# Shaping a nanobody against a bacterial DUF433 protein

The target is a bacterial DUF433 domain-containing protein, possibly just one domain of it: MAPYVERNTQGTLVVAGSRVSVGSVVRAFWTGETPETICQAFPALSLEQVYGAIAYYLAHRPEVDAEIATYDTEVTRLREAARMRNADLRSRLTAAQPARP

The starting design is a 122-residue nanobody: QVQLQESGGGLVQAGGSLRLSCAASGNLSRIPSMGWYRQAPGKERELVAGIYINGFIYYADSVKGRFTISRDNAKNTVYLQMNSLKPEDTAVYYCAVRKLLPGSPGDFIDYWGQGTQVTVSS

Backbone model:
Amino acid sequence: MAPYVERNTQGTLVVAGSRVSVGSVVRAFWTGETPETICQAFPALSLEQVYGAIAYYLAHRPEVDAEIATYDTEVTRLREAARMRNADLRSRLTAAQPARP
Amino acid sequence: QVQLQESGGGLVQAGGSLRLSCAASGNLSRIPSMGWYRQAPGKERELVAGIYINGFIYYADSVKGRFTISRDNAKNTVYLQMNSLKPEDTAVYYCAVRKLLPGSPGDFIDYWGQGTQVTVSS
Repeated sequence: MAPYVERNTQGTLVVAGSRVSVGSVVRAFWTGETPETICQAFPALSLEQVYGAIAYYLAHRPEVDAEIATYDTEVTRLREAARMRNADLRSRLTAAQPARP
Repeated sequence: QVQLQESGGGLVQAGGSLRLSCAASGNLSRIPSMGWYRQAPGKERELVAGIYINGFIYYADSVKGRFTISRDNAKNTVYLQMNSLKPEDTAVYYCAVRKLLPGSPGDFIDYWGQGTQVTVSS
């Protein structure tokens, strides 16, 4: 039987044969989405692949939870760097007129 | 739409304690996590502690054993108990939630509070 989960070249856990991260499926599962609703949101996945990813998660919680937290940290860093660049640009553009918050 | 209200910041001596609170209101569906972030002057905003809907709790290495995150689901409130505070903990602390967008894997909106200042003097 082929595995439902694999690591891509970046080291991220993905649903085997797809670009969809296990973390994305798991987050939807956490918020109460059914496997059927999740499947509709991820057209690249079959329902079997969604159930397989959830089953993998339930069997490997510490690993997947840690990966999700690492991802959250990195995404926040990147978004904050972009926000700081955008705020700097906005400040320079509004130097002649007050900006509203 | 999510509104976050932080409280509990202030000035404290090194070795002291503070307890931060973050009350959430509005449409709280599809939020897999809530957390505390901090930003010191000239530094990037960093995740300090997170609490996930499945009960998983994350702490940054720099605060493990000193900070405790907890949640009161009935009040939609997250707390950060900060003990053994050090001057390097001085920062603006922000409460945040990550809300998933329907129909797109990995897409989400972050909602942030206004921030509360924590200053730890030696």

All structures and binding effects here come from computation, and none has been measured. Residues are numbered sequentially along each chain, not by an antibody scheme.

The nanobody sits on a mostly helical surface. Its CDR1 and CDR2 loops gather around target Trp30, with CDR2 extending to target Asp65, Ala69 and Asp72. CDR3 spans target Arg27, Phe42, Asp72 and Arg79, while framework residues rest against target Thr76 and Glu80. This design is the first lead, and each variant is built on the current lead and compared with it.

1. What does F56H do in CDR2? Result: it is predicted to be neutral, and the lead stays. Binder Phe56 lies against target Asp65 and Ala66, whereas the smaller, more polar histidine reaches only Asp65. Either ring appears adequate here.

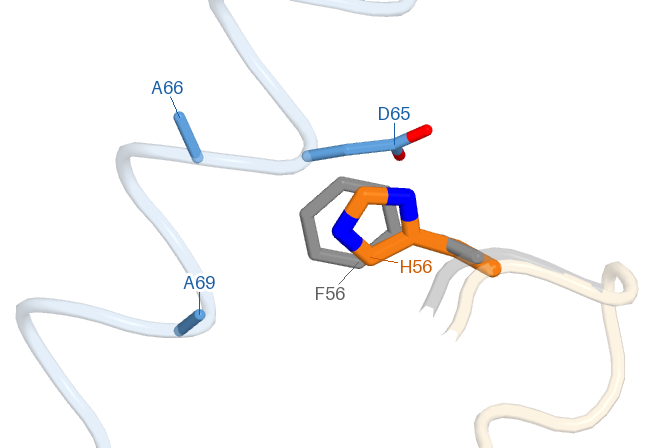
F56H beside target Asp65, Ala66 and Ala69, with the old side chain gray, the new one orange and target residues blue. Each close-up shows one of several predicted models, with close polar atoms joined by dashes; some don't hold up in repeat predictions, and the text doesn't count them.

2. How do Y52F in CDR2 and P105N in CDR3 fare together? Result: the calculation strongly disfavors them. In the lead, binder Tyr52 contacts target Trp30 and Ala69 and hydrogen-bonds to Asp72, while binder Pro105 rests on target Phe42. The variant has no reliable modelled placement. Removing the hydroxyl or putting a polar amide beside Phe42 could each be responsible.

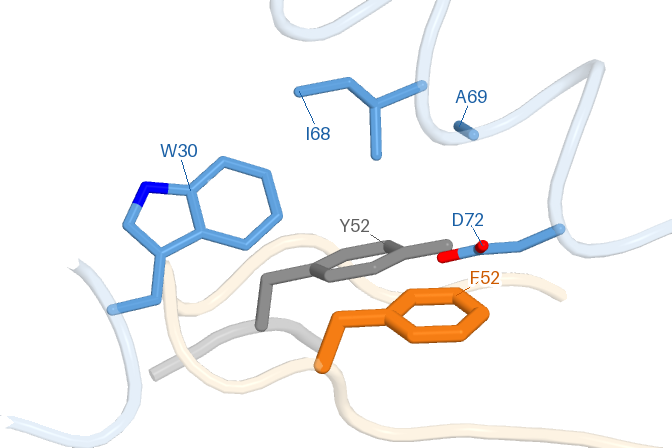
Y52F with target Trp30, Ile68, Ala69 and Asp72.

3. What about F56Y in CDR2? Result: it is predicted to be beneficial and becomes the current lead. Tyrosine keeps phenylalanine's contacts with target Asp65 and Ala66. Farther away, binder Leu47 meets target Thr73 and binder Trp112 meets target Glu80. The added hydroxyl has no evident partner, so the local contacts do not explain the gain.

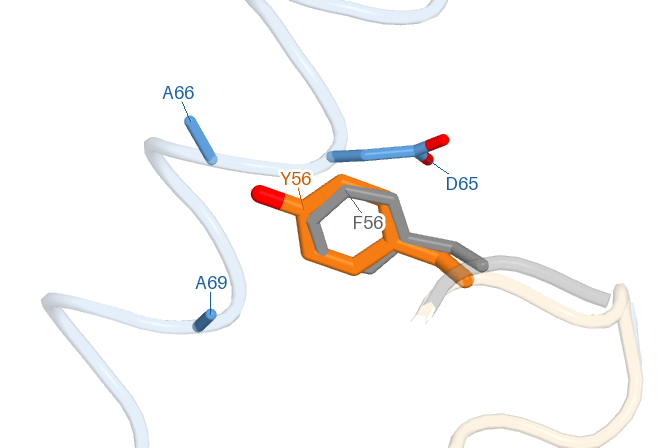
F56Y with target Asp65, Ala66 and Ala69.

4. How does N54R in CDR2 compare? Result: it is predicted to be strongly deleterious. The lead's Asn54 touches target Trp30 and hydrogen-bonds to Tyr57 and Asp65. Arginine keeps Trp30 but trades both bonds for one to the target's Phe29 backbone, and binder Tyr56 loses target Ala66. The long side chain probably overshoots partners that a short one can reach.

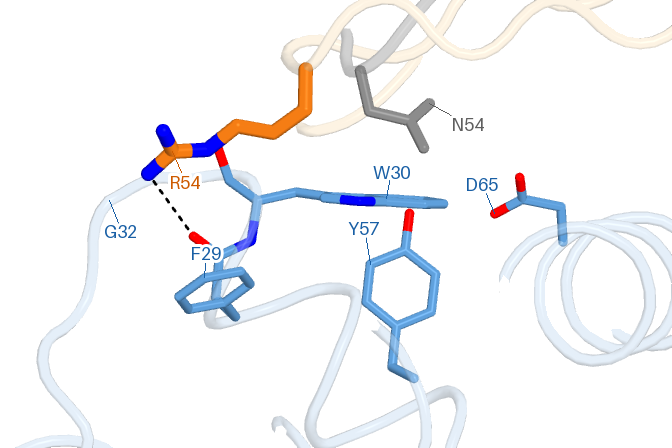
N54R with target Phe29, Trp30, Tyr57 and Asp65.

5. What happens with Y58N in CDR2 plus P105I in CDR3? Result: the calculation favors the pair, and both join the lead. Binder Asn58 contacts target Ala69 as tyrosine did, while Ile105 keeps target Phe42 and adds Val20. Binder Tyr56 also gains target Ala69, though Tyr52 loses target Ile68. Wider hydrophobic contact may help, but neither substitution can be credited alone.

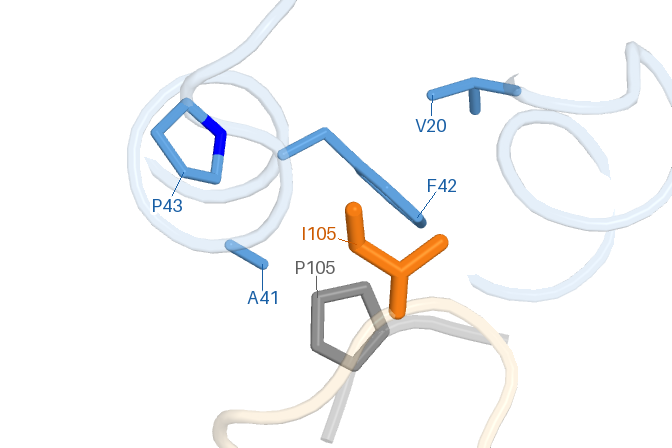
P105I with target Val20, Ala41, Phe42 and Pro43.

6. What is the effect of Y56R in CDR2? Result: it is strongly disfavored by the calculation. The lead's Tyr56 covers target Asp65, Ala66 and Ala69, and with arginine the model cannot place the nanobody with confidence. Despite the nearby acid, this alanine-rich helix face seems to suit a ring better than a flexible, charged chain.

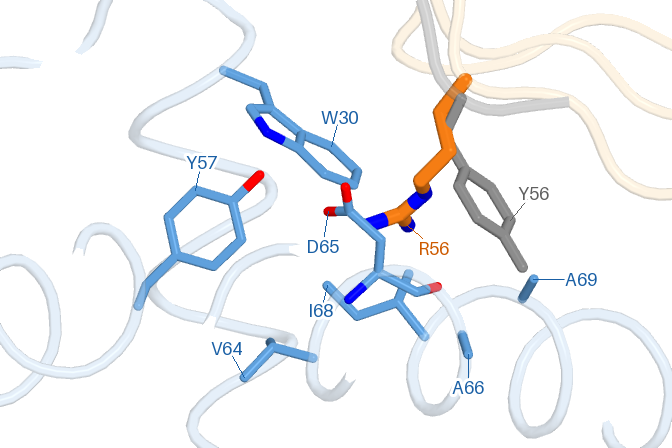
Y56R laid onto the earlier design's pose, with target Asp65, Ala66, Ile68 and Ala69.

7. How do I31T in CDR1 and I53V in CDR2 perform? Result: together they are predicted to be highly deleterious. Binder Ile31 only grazes target Thr31, and Ile53 leans on target Trp30. Neither smaller replacement holds a consistent contact, and binder Asp110 loses its salt bridge to target Arg79. Less cover for Trp30 is a plausible cause, though the substitutions are not separated.

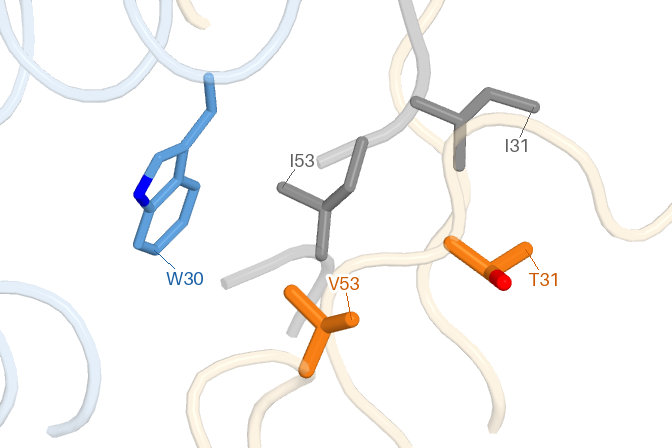
I53V and I31T with target Trp30.

8. What does P32Y do in CDR1? Result: it is predicted to be beneficial and is carried into the lead. Binder Pro32 touches target Trp30 and Thr31. Tyrosine gives up Thr31 but lies against Arg27, Trp30 and Asp72, hydrogen-bonding to both charged residues. Binder Arg98 loses its salt bridge to target Asp72, while Asp107 gains one to target Arg79. A ring with a polar tip seems well matched to this mixed aromatic and charged patch.

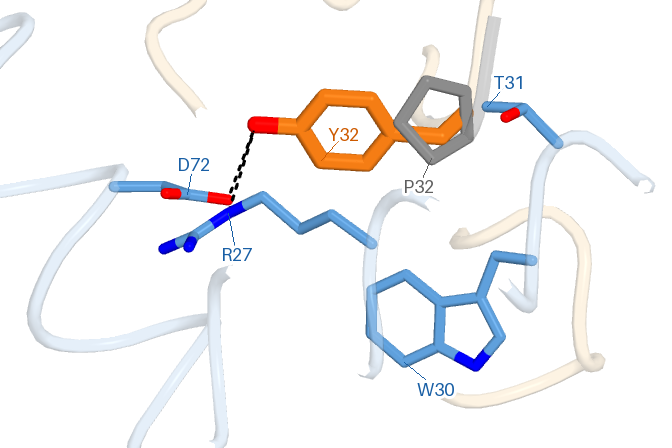
P32Y with target Arg27, Trp30, Thr31 and Asp72.

9. What about the reversion Y56F in CDR2? Result: it is predicted to be neutral, so tyrosine stays. Both rings contact target Asp65, Ala66 and Ala69. The hydroxyl looks dispensable in this background, which cautions against crediting it with a specific interaction in variant 3.

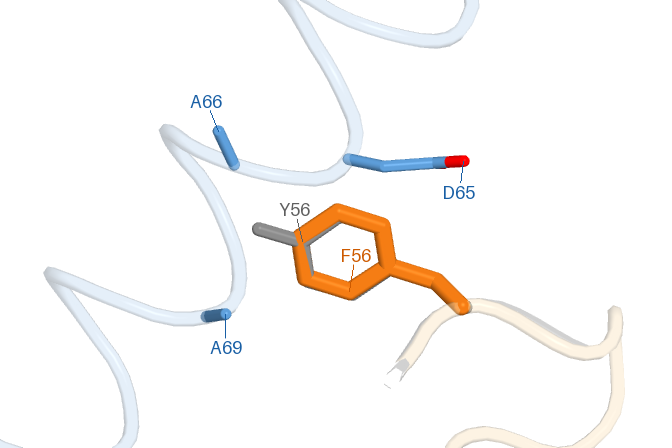
Y56F with target Asp65, Ala66 and Ala69.

10. How do R98K and L100F fare in CDR3? Result: the calculation shows no clear preference, and the lead is unchanged. Binder Lys98 keeps arginine's contact with target Asp72 and hydrogen bond to Thr76, but loses the bond to Asp72's backbone. Phe100 retains leucine's contacts with target Arg27 and Ala28 and swaps Thr31 for Phe42. Each preserves the general chemistry, which may explain the tolerance.

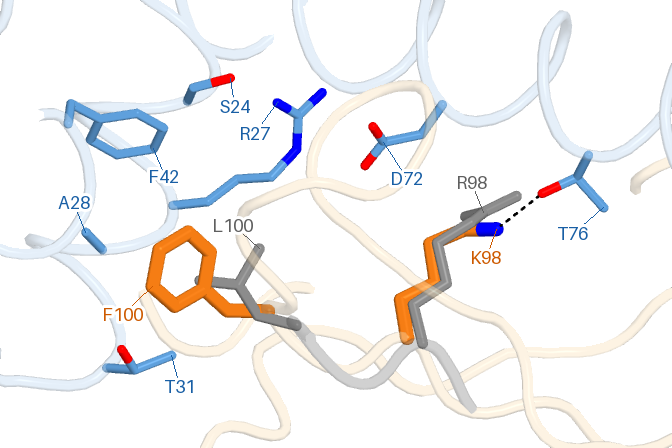
L100F and R98K with target Arg27, Ala28, Thr31, Phe42, Asp72 and Thr76.

11. What is the effect of R30N in CDR1? Result: it is predicted to be neutral and is not kept. Binder Arg30 forms a salt bridge with target Glu33, whereas asparagine merely brushes target Thr31. That charge pair, on a target loop, apparently contributes little.

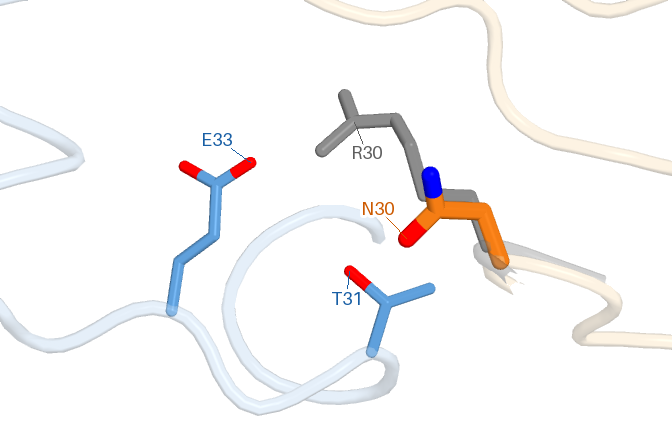
R30N with target Thr31 and Glu33.

12. What happens with S104F and D110L in CDR3? Result: the pair is neither favored nor disfavored, so the lead stands. Binder Ser104 skims target Ala41 and Phe42, and phenylalanine finds no lasting partner. Leu110 stays against target Thr76 without aspartate's hydrogen bond. The added hydrophobic bulk seems to find little to cover.

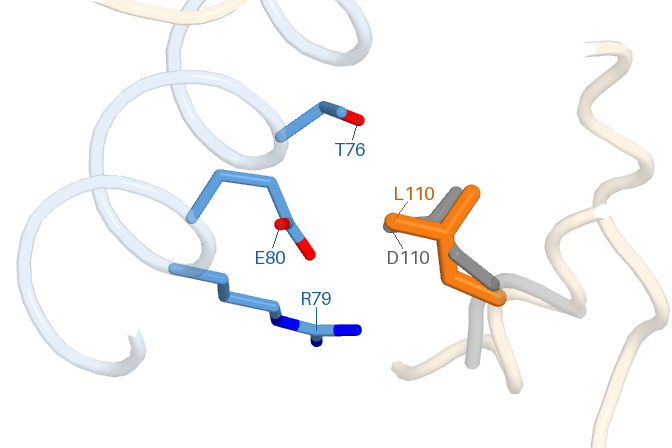
D110L with target Thr76, Arg79 and Glu80.

13. How do S104A and I105L in CDR3 compare? Result: they are predicted to be neutral and are not adopted. Binder Ala104 settles on target Phe42, which serine hardly reaches. Position 105 has only a glancing contact with target Ser24, whether isoleucine or leucine. This stretch appears loosely engaged in the current lead.

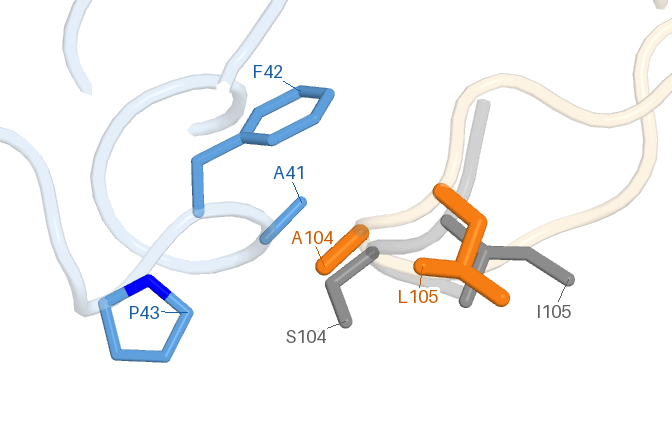
S104A and I105L with target Ala41, Phe42 and Pro43.

14. What does N54G do in CDR2? Result: the calculation disfavors it by a wide margin. Glycine loses asparagine's contact with target Trp30 and hydrogen bonds to Tyr57 and Asp65, making only a backbone bond to Arg61. Binder Tyr32 also parts from target Asp72. The missing side chain, perhaps with added loop flexibility, seems to unsettle neighboring contacts.

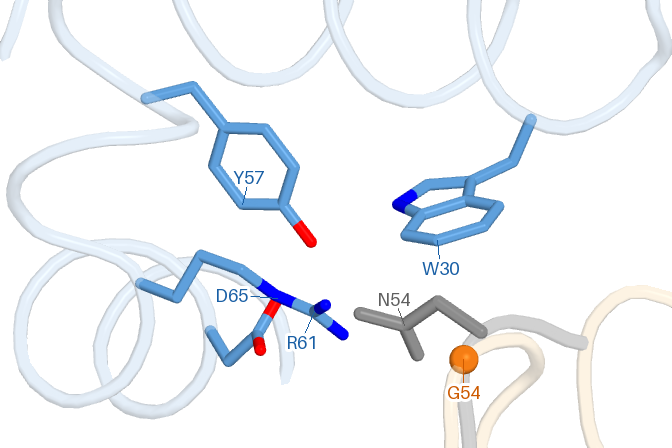
N54G with target Trp30, Tyr57, Arg61 and Asp65.

15. How do N54S in CDR2 and G106F in CDR3 perform? Result: the predicted effect is neutral, and the lead is retained. Binder Ser54 keeps target Trp30 and the bond to Asp65 but drops Tyr57. Phe106 reaches target Phe42, whereas glycine just grazes Ser24 and Arg27. The extra aromatic contact brings the pair no net benefit.

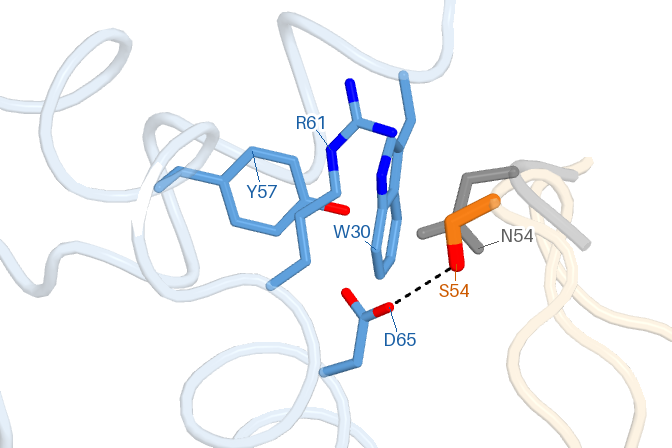
N54S, from the paired variant, with target Trp30, Tyr57, Arg61 and Asp65.

16. What about N54S by itself? Result: it is predicted to be neutral, and asparagine stays. Serine again touches target Trp30 and hydrogen-bonds to Asp65, without Tyr57. Since arginine and glycine both lose the Asp65 bond, a short polar side chain that reaches this acid is probably what matters.

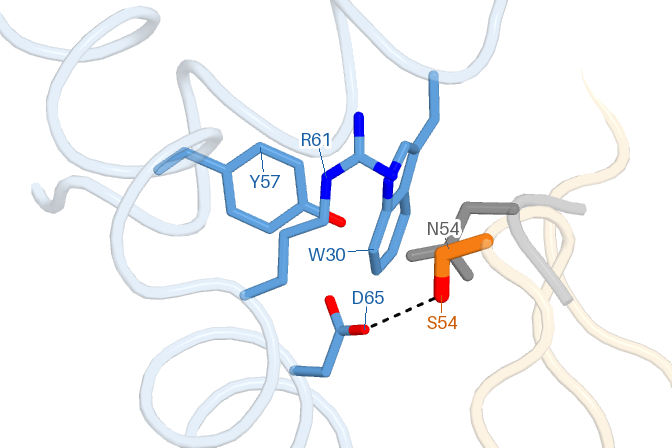
N54S alone with target Trp30, Tyr57, Arg61 and Asp65.

17. What is the effect of I105L alone in CDR3? Result: the calculation rates it about even with the lead, which stays. Where isoleucine only brushes target Ser24, leucine bonds to it through its own backbone and also contacts Phe42. Binder Asp107 loses its salt bridge to target Arg79, so small gains and losses may cancel.

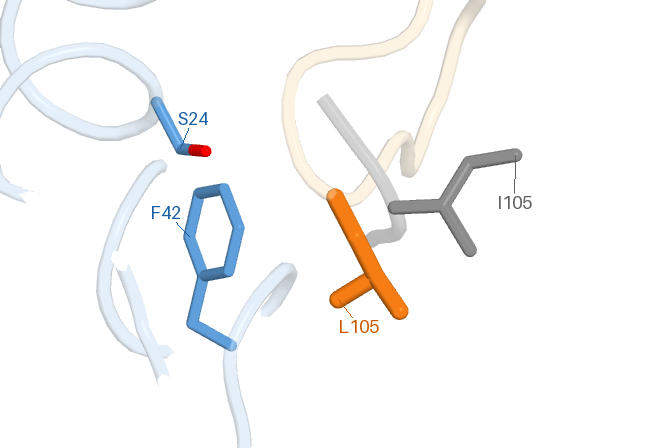
I105L with target Ser24 and Phe42.

18. How do R30M in CDR1 and Y52L in CDR2 fare? Result: they are predicted to be strongly deleterious. Binder Met30 exchanges the salt bridge to target Glu33 for contact with Thr31. Leu52 keeps target Trp30 and touches Asp65, but loses Ala69 and the hydrogen bond to Asp72. Because R30N gives up the same salt bridge without penalty, Y52L is the likelier cause, although it is not tested alone.

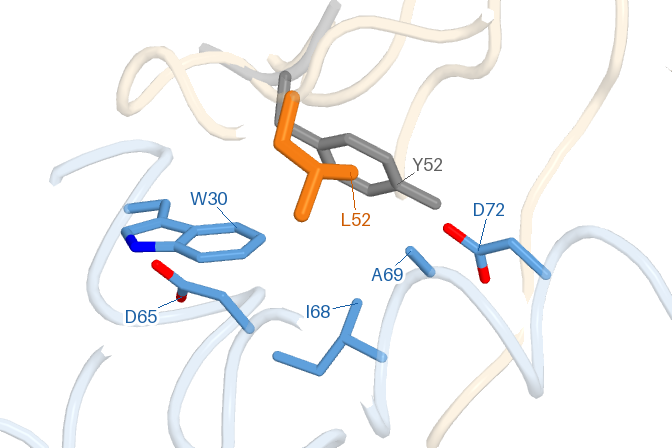
Y52L with target Trp30, Asp65, Ile68, Ala69 and Asp72.

The best design overall is variant 8, carrying P32Y, F56Y, Y58N and P105I. The calculation strongly favors it over the start and models its interface with confidence.

Its sequence is: QVQLQESGGGLVQAGGSLRLSCAASGNLSRIYSMGWYRQAPGKERELVAGIYINGYINYADSVKGRFTISRDNAKNTVYLQMNSLKPEDTAVYYCAVRKLLPGSIGDFIDYWGQGTQVTVSS

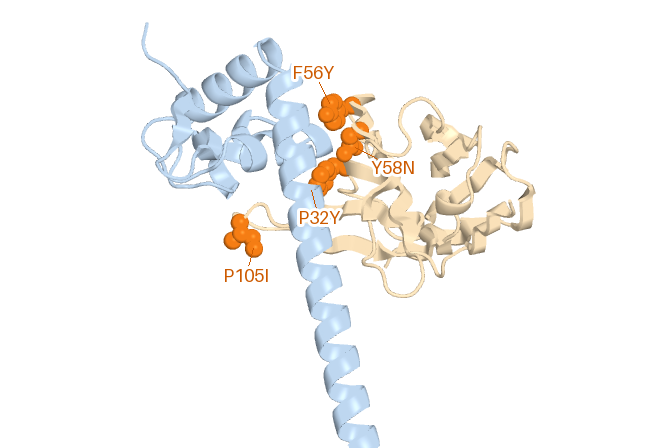
The final complex, with the target pale blue, the binder pale orange and side chains that differ from the start as orange spheres.

The predictions favor a binder that surrounds target Trp30 and offers hydrogen bonds to target Asp65 and Asp72. That means tyrosine at binder position 32, a short polar side chain such as asparagine or serine at 54, and a ring at 56 against the helix face. Tyr52 and Ile53 look worth keeping, though that evidence comes from paired substitutions. A basic residue at 98 and a hydrophobic one at 100 maintain contact with target Asp72, Thr76 and Arg27, while Phe108 and the framework cover the helix from Asp72 to Glu80.

The calculations leave more freedom at binder positions 30, 104, 106 and 110, where added bulk or a lost polar contact can leave the outcome unchanged, and accept isoleucine or leucine at 105. They argue against arginine at 54 or 56, glycine at 54 and, less certainly, any substitution at 52 that removes its hydrogen bond to target Asp72.